User: The target is the pentatricopeptide repeat-containing protein At5g15300-like, from Petrosaviidae.

Target sequence: MIRKSRRKREHAEIWPWCRSLRALRQIHGLMVVRGFLSDPSTLRELIFCSAISIPFAMPYALQLFDQIPHPDLFIWNTVIRGAAHTATPLDAVSLFSRMELSGARPNKLTFPFLLRACTKLSSPFLGSQFHSKILKLG

Starting minibinder: MADRFDLRFAFSLANEIMKEFFGDGGEDQEDIDDFLDIFFEVYLEEYDKFKKKAEENEDLSEEELDKLLEEFEKKMEKKMKKKVKKMLKKKKQ

Co-folded model of the target and the binder:
Amino acid sequence: MIRKSRRKREHAEIWPWCRSLRALRQIHGLMVVRGFLSDPSTLRELIFCSAISIPFAMPYALQLFDQIPHPDLFIWNTVIRGAAHTATPLDAVSLFSRMELSGARPNKLTFPFLLRACTKLSSPFLGSQFHSKILKLG
Amino acid sequence: MADRFDLRFAFSLANEIMKEFFGDGGEDQEDIDDFLDIFFEVYLEEYDKFKKKAEENEDLSEEELDKLLEEFEKKMEKKMKKKVKKMLKKKKQ
Repeated sequence: MIRKSRRKREHAEIWPWCRSLRALRQIHGLMVVRGFLSDPSTLRELIFCSAISIPFAMPYALQLFDQIPHPDLFIWNTVIRGAAHTATPLDAVSLFSRMELSGARPNKLTFPFLLRACTKLSSPFLGSQFHSKILKLG
Repeated sequence: MADRFDLRFAFSLANEIMKEFFGDGGEDQEDIDDFLDIFFEVYLEEYDKFKKKAEENEDLSEEELDKLLEEFEKKMEKKMKKKVKKMLKKKKQ
């Protein structure tokens, strides 16, 4: 039973049950206690849940993000997306600046939410700059 | 130790047990949160016991390690079944 379920469970996910900050804190706490914060796929899920899936959890997402020494492109795009949907969309622009300073290279998925943040900020100057960067990606 | 075995195993076991008690969704998120609190408390306690047994025998065979894992799983299921049933009865007041 358990062995058979374990093979099927490779595709089963706990993440659909993670719909509250309380649940997320428990999963994160387990990862800390057990030393699993280096697993890239689990880190991506943790960031996605906190930045996107759970309402009003963006501050927690940023705390998690700041503890990741080398965030991958998925994680960068996810926190930028999450920040663009908060009450402070300027945070998405700040995260993009941090992304560029870290040497991470944006892709086509980086910019749609930055453009949305620019609209919320009523900044056509920033919007024009991001449109130029999109065109240079080809 | 078997770290990959630890994380994915824990998440998979929690999901399996949660489906047995709550089905495929539509349940109260507070009940899910309470379940997860209980699960990870029991998991950490039973994992510490498993880890100590595995470390006391540095030359454990694969078969002996499988036996320790089966004992761990049985204890997890027994404790979770008991604690979750008690939790659900309290909420039915």

All structures and binding effects here are predictions and may be mistaken. What does N15D+D37E+F40V do?

Reply: It is far inferior to the start by the score, with no reliable pose. In the start, binder Asn15 hydrogen-bonds to target Trp17, binder Asp37 pairs with target Arg22, and binder Phe40 lies against target Gln26, Ile27 and Leu30. All three change together, so none can be singled out.

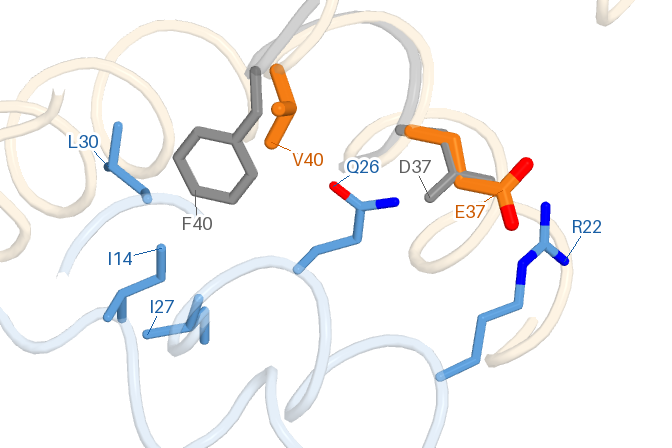
F40V and D37E laid onto the starting pose near target Arg22, Ile27 and Leu30, with old side chains gray, new ones orange and target residues blue. In every panel, a dashed line is a polar contact in that particular model; some don't hold up in repeat predictions, and the text doesn't count them.

User: And D3T+S12M+N15Y?

Reply: This mutant is far inferior, and its placement is uncertain. Binder Asp3 and Ser12 originally touch target Phe36 and Arg9. The larger methionine and tyrosine might crowd helix 1 against the target.

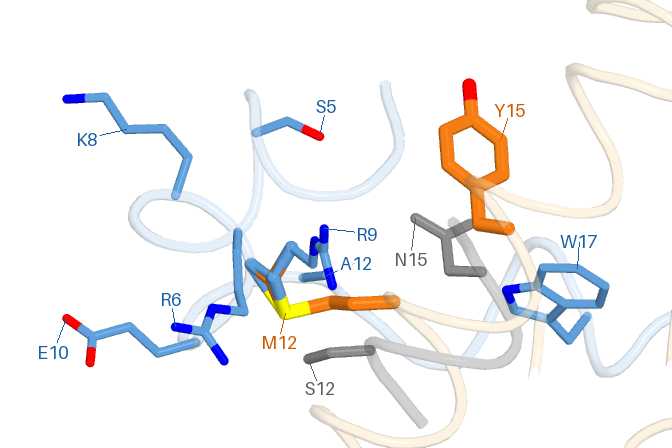
S12M and N15Y near target Arg9 and Trp17.

User: What about D28S+D33V+F40M?

Reply: The score rates it far inferior, without a dependable pose. Binder Asp28 has no steady contact to lose, but valine cannot reproduce the side-chain hydrogen bond from binder Asp33 to target Ser20, and methionine replaces the packed ring at 40.

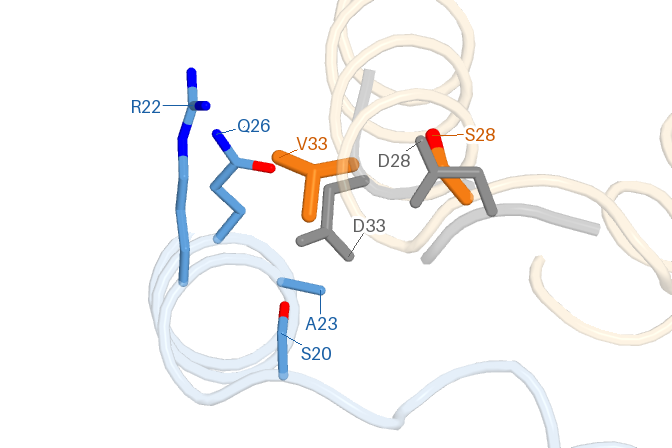
D33V and D28S with target Ser20, Arg22, Ala23 and Gln26.

User: How does F5Y+L44R+Y47L fare?

Reply: It is inferior, with no trustworthy pose. Binder Phe5 has no steady contact, while binder Leu44 covers target Leu30 and binder Tyr47 hydrogen-bonds to target Arg34. Removing that hydroxyl and adding positive charge nearby could both hurt.

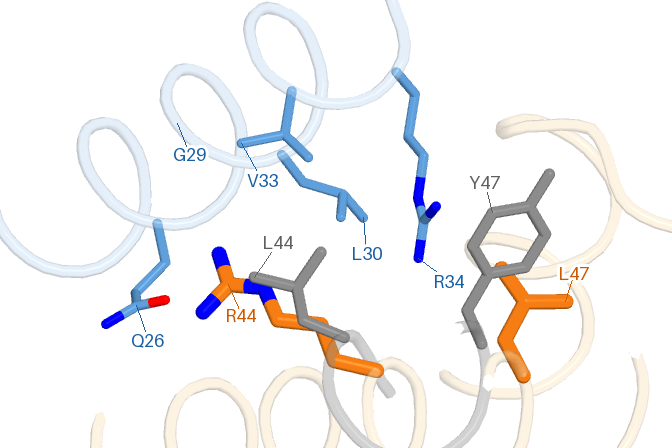
L44R and Y47L near target Leu30 and Arg34.

User: L7H+E16Q+D37N?

Reply: Inferior by the score, and the docking is unresolved. Binder Leu7, nestled against target Met31 and Phe36, turns more polar. Binder Glu16 and Asp37 lose the charges that pair with target Arg9 and Arg22.

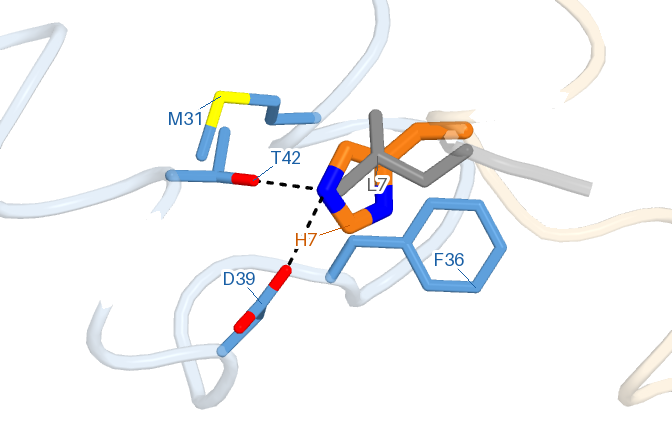
L7H near target Met31 and Phe36.

User: What happens with D3L+E16Y+F40H?

Reply: The result is inferior, with no clear pose. Besides changing the binder's loop beside target Phe36, it removes the salt bridge to target Arg9. Histidine may also be a poor partner for target Ile27 and Leu30.

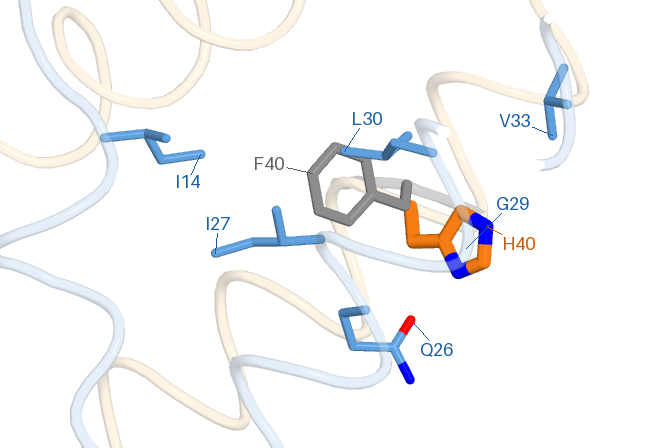
F40H near target Gln26, Ile27 and Leu30.

User: And D3N+E27S+D33N?

Reply: It scores as inferior and has no convincing pose. Binder Glu27 lacks steady contacts, and asparagine at 33 could still hydrogen-bond to target Ser20. Losing three acids may matter against an arginine-rich surface.

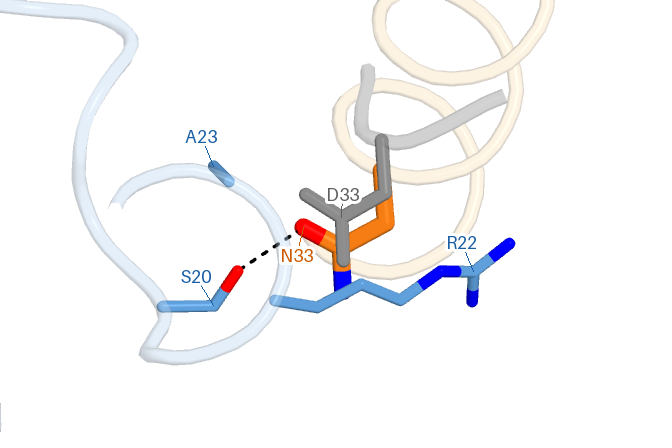
D33N with target Ser20, Arg22 and Ala23.

User: What about S12A+E16K+D37Q?

Reply: This mutant is superior by the score and becomes the current lead. Binder Gln37 trades the salt bridge with target Arg22 for a hydrogen bond and still rests on target Gln26. Binder Ala12 grazes target Glu10, and binder Lys16 has no steady partner. Elsewhere, binder Arg8 pairs with target Asp39 and binder Phe22 meets target Trp17. The two original salt bridges are evidently dispensable here, though no single edit earns the credit.

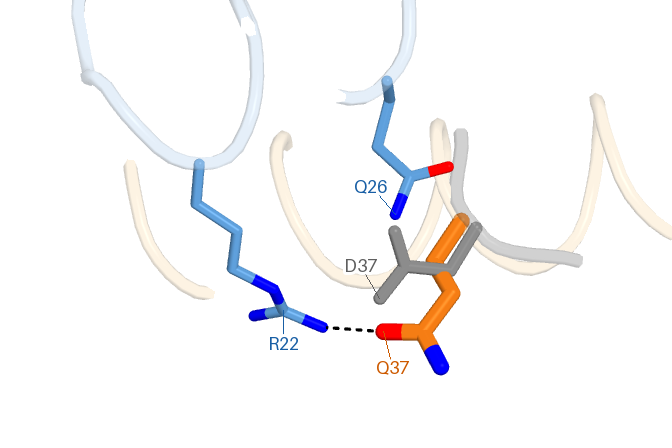
D37Q with target Arg22 and Gln26.

User: On that lead, what does F9Y+N15D+F40V do?

Reply: It is far inferior, lacking a reliable pose. In the current lead, binder Phe9 leans on target Arg9, binder Asn15 hydrogen-bonds to target Glu13 and Trp17, and binder Phe40 covers target Ile27 and Leu30. Aspartate near that glutamate could be repelled in this arrangement.

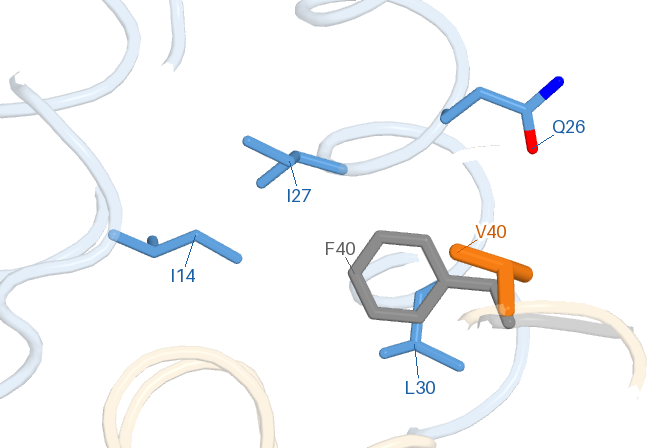
F40V laid onto the lead's pose near target Ile14, Gln26, Ile27 and Leu30.

User: L7R+F9Y+E73W?

Reply: By the score it is inferior, and its pose is doubtful. Binder Glu73 has no steady contact, and binder Phe9 only gains a hydroxyl. The likelier problem is charging binder position 7, where leucine sits among target Leu30, Met31 and Phe36.

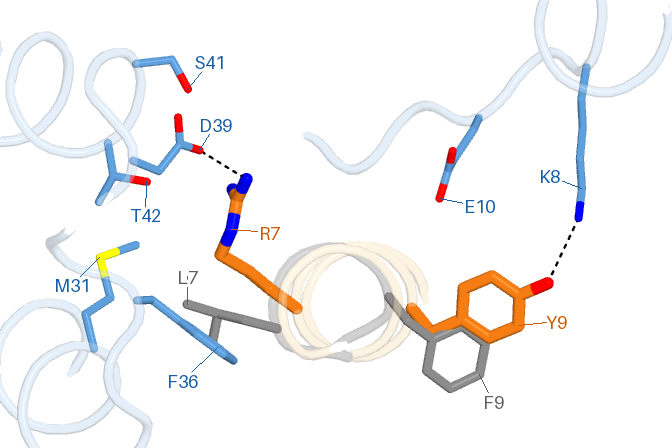
L7R and F9Y with target residues including Glu10, Met31 and Phe36.

User: How about R4N+D6E+F40V?

Reply: It is far superior and takes over as the current lead. Binder Glu6 forms a salt bridge with target Arg34, which the shorter aspartate hardly reached, and touches target Phe36. Binder Val40 keeps target Gln26 and Leu30 but leaves Ile27, while binder position 4 stays out of contact. The pose shifts, settling binder Tyr43 against target Arg34 and drawing binder Leu7 off target Leu30 and Met31. F40V also appears in two far inferior mutants, so its effect seems to depend on the accompanying edits.

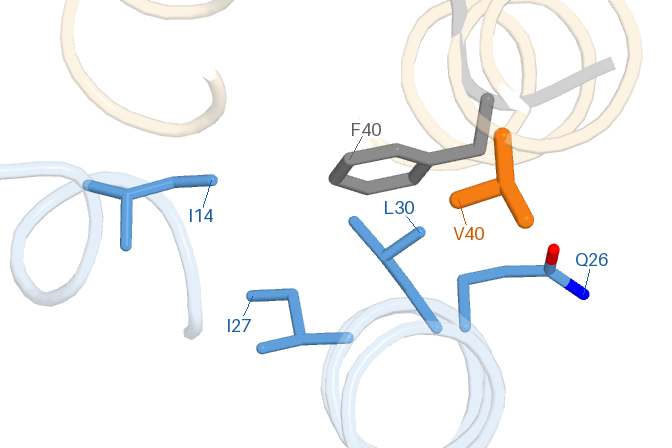
F40V with target Ile14, Gln26, Ile27 and Leu30.

User: And F5M+Y47R+E70H?

Reply: This one is far inferior to the current lead. Binder Met5 gains target Ile2 and Arg6, and binder position 70 remains uninvolved. Binder Arg47, however, replaces a hydrogen bond to target Arg34 with a like charge, a plausible cause. In the shifted pose, binder Tyr43 also stops leaning on that arginine.

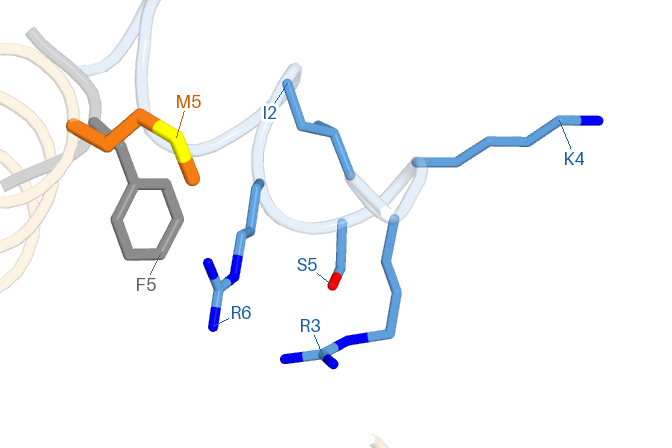
F5M near target Ile2 and Arg6.

User: What does E27Q+I32V+L69A change?

Reply: The score is about level, so the current lead stays. Binder Val32 touches target Trp17 as isoleucine did, binder Gln27 moves closer to that ring, and binder Ala69 loses a faint contact with target Ile2. The pose moves, but these exchanges appear minor or offsetting.

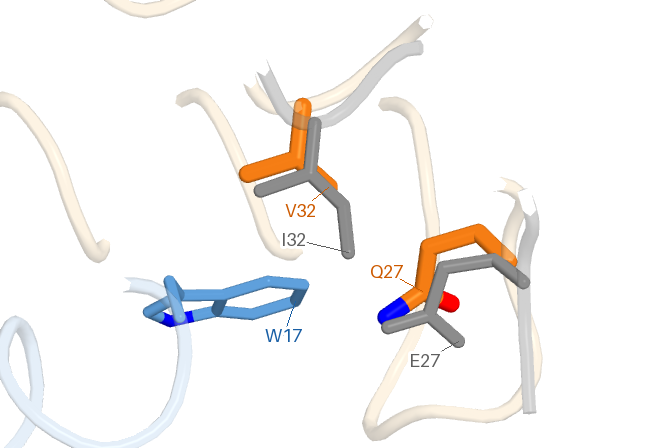
I32V and E27Q beside target Trp17.

User: F9Y+E27N+E62D?

Reply: It comes out inferior. Binder Tyr9 reaches target Ile2 instead of brushing Arg9, and binder Asp62 pairs with target Arg3. Binder Asn27 loses a slight touch on target Trp17. Binder Glu6 and Leu7 both leave target Phe36, which may outweigh the gains.

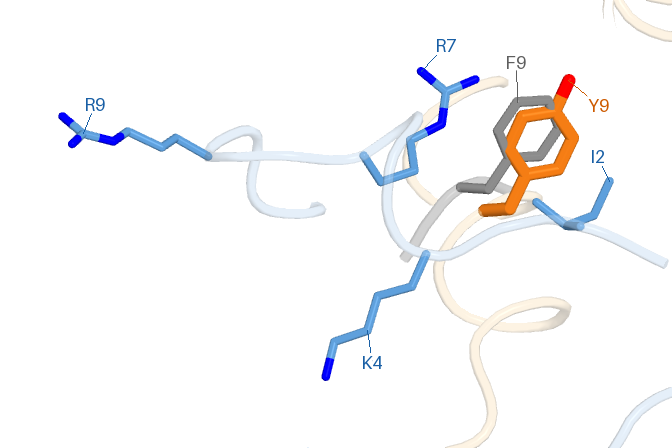
F9Y near target Ile2 and Arg9.

User: What about N15D+L36V+L69E?

Reply: The score finds it superior, making it the current lead. Binder Glu69 on helix 3 forms salt bridges with target Arg3 and Arg7, where leucine only brushed target Ile2. Binder Val36 keeps target Ala23 and adds Ile27, and the shifted pose returns binder Leu7 to target Leu30 and Met31. Binder Asp15 gives up the hydrogen bond to target Trp17. The new charge pairing is a plausible benefit, and N15D with F40V proves tolerable in this setting.

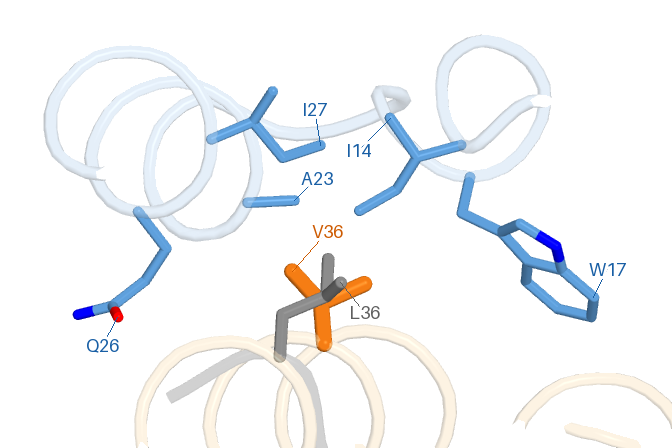
L36V near target Ala23 and Ile27.

User: And F35M+Y47M+K90R?

Reply: That mutant is inferior. Binder Met35 gains target Trp17, and binder position 90 stays clear. Binder Met47 still lies against target Arg34 but loses the hydrogen bond, and binder Lys51 brings a like charge close to that arginine. Either could contribute.

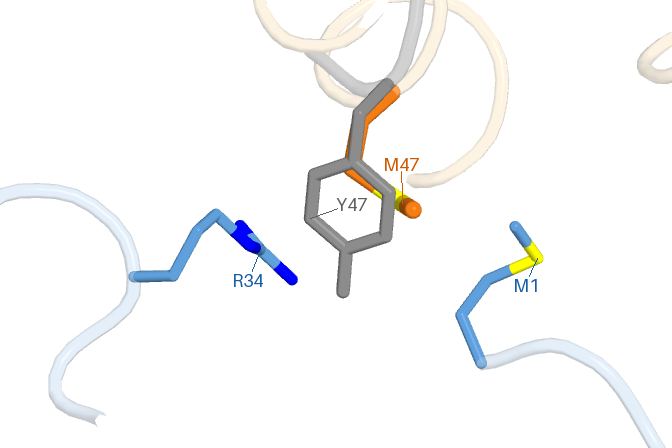
Y47M with target Met1 and Arg34.

User: How does F9W+A12L+Y47L do?

Reply: Far inferior, by the score. Binder Phe9 fits against target Arg7, Glu10 and His11, whereas tryptophan only skims target Arg6. Binder Leu12 moves from target His11 to Arg9 and Ala12, and binder Leu47 cannot hydrogen-bond to target Arg34. Helix 3 also loses two contacts with target Arg3. Extra bulk may disturb the fit along the target's loop.

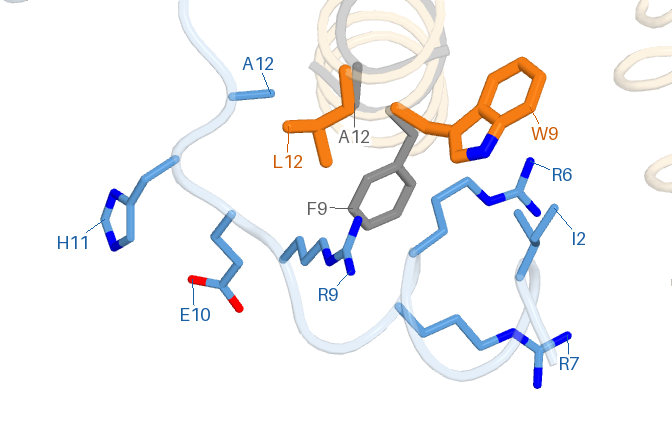
F9W and A12L near target Arg6, Arg9, Glu10 and His11.

User: V40Q+Y43E+L44E?

Reply: It ranks as far inferior, with no credible pose. All three original binder residues cover target Leu30. Making them polar or charged probably spoils that hydrophobic patch, even with target Arg34 nearby to attract acids.

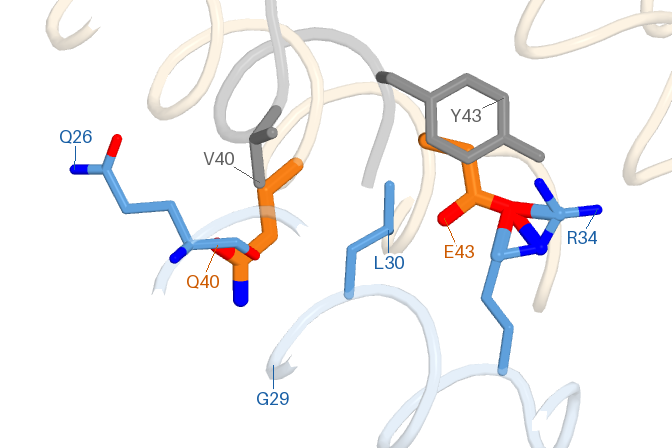
V40Q and Y43E near target Gln26, Leu30 and Arg34.

User: What about R8K+Q37K+E69R?

Reply: This mutant is far inferior and cannot be placed reliably. Binder Arg8 pairs with target Glu13, which lysine might still do. The other edits put positive charges where binder Gln37 meets target Arg22 and binder Glu69 meets target Arg3 and Arg7, so repulsion is a reasonable suspect.

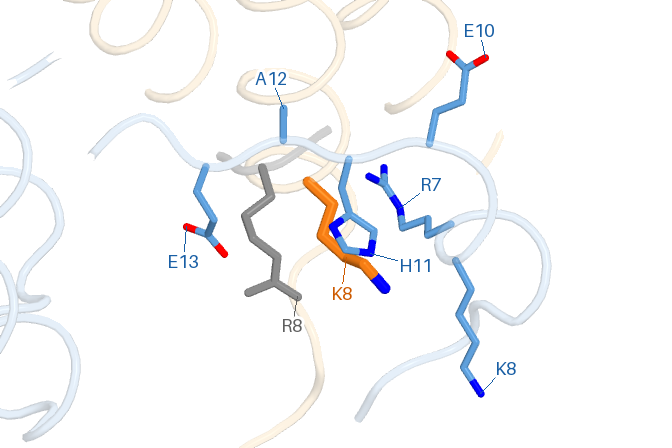
R8K laid onto the lead's pose near target His11, Ala12 and Glu13.

User: Which design is best overall, and what does this target want?

Reply: The best carries R4N+D6E+S12A+N15D+E16K+L36V+D37Q+F40V+L69E. It is far superior to the start by the score, with a confidently predicted interface.

Final sequence: MADNFELRFAFALADKIMKEFFGDGGEDQEDIDDFVQIFVEVYLEEYDKFKKKAEENEDLSEEELDKLEEEFEKKMEKKMKKKVKKMLKKKKQ

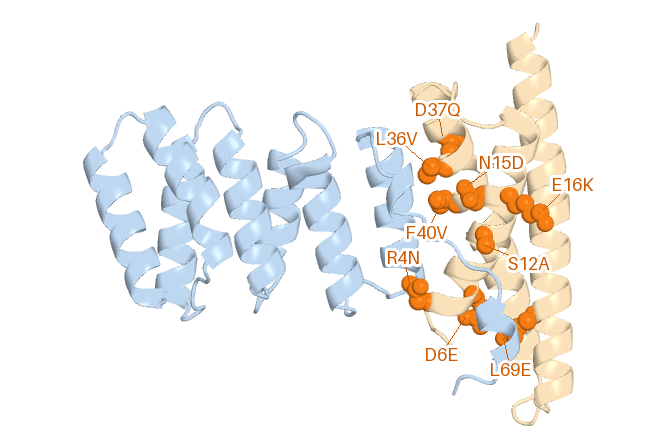
The whole final complex, with the target pale blue, the binder pale orange and side chains that differ from the start as orange spheres.

The predictions favor a hydrophobic center, with binder Leu7, Val36, Val40, Tyr43 and Leu44 covering target Ala23, Ile27, Leu30, Met31 and Phe36, and binder Phe11, Met18 and Ile32 around target Trp17. Binder Arg8, Phe9 and a small residue at 12 suit the target loop around His11.

The target's arginines appear to want acids or hydrogen-bonding partners: binder Asp34 and Gln37 for target Arg22, binder Tyr43 and Tyr47 for target Arg34, and binder Asp66 and Glu69 for target Arg3, Arg6 and Arg7. Binder Asp33 adds a hydrogen bond to target Ser20.

Since every mutant combines edits, these preferences are inferences. The predictions argue against positive charges facing those arginines, polar residues in the hydrophobic center, extra bulk at binder positions 9 and 12, and replacing binder Tyr47.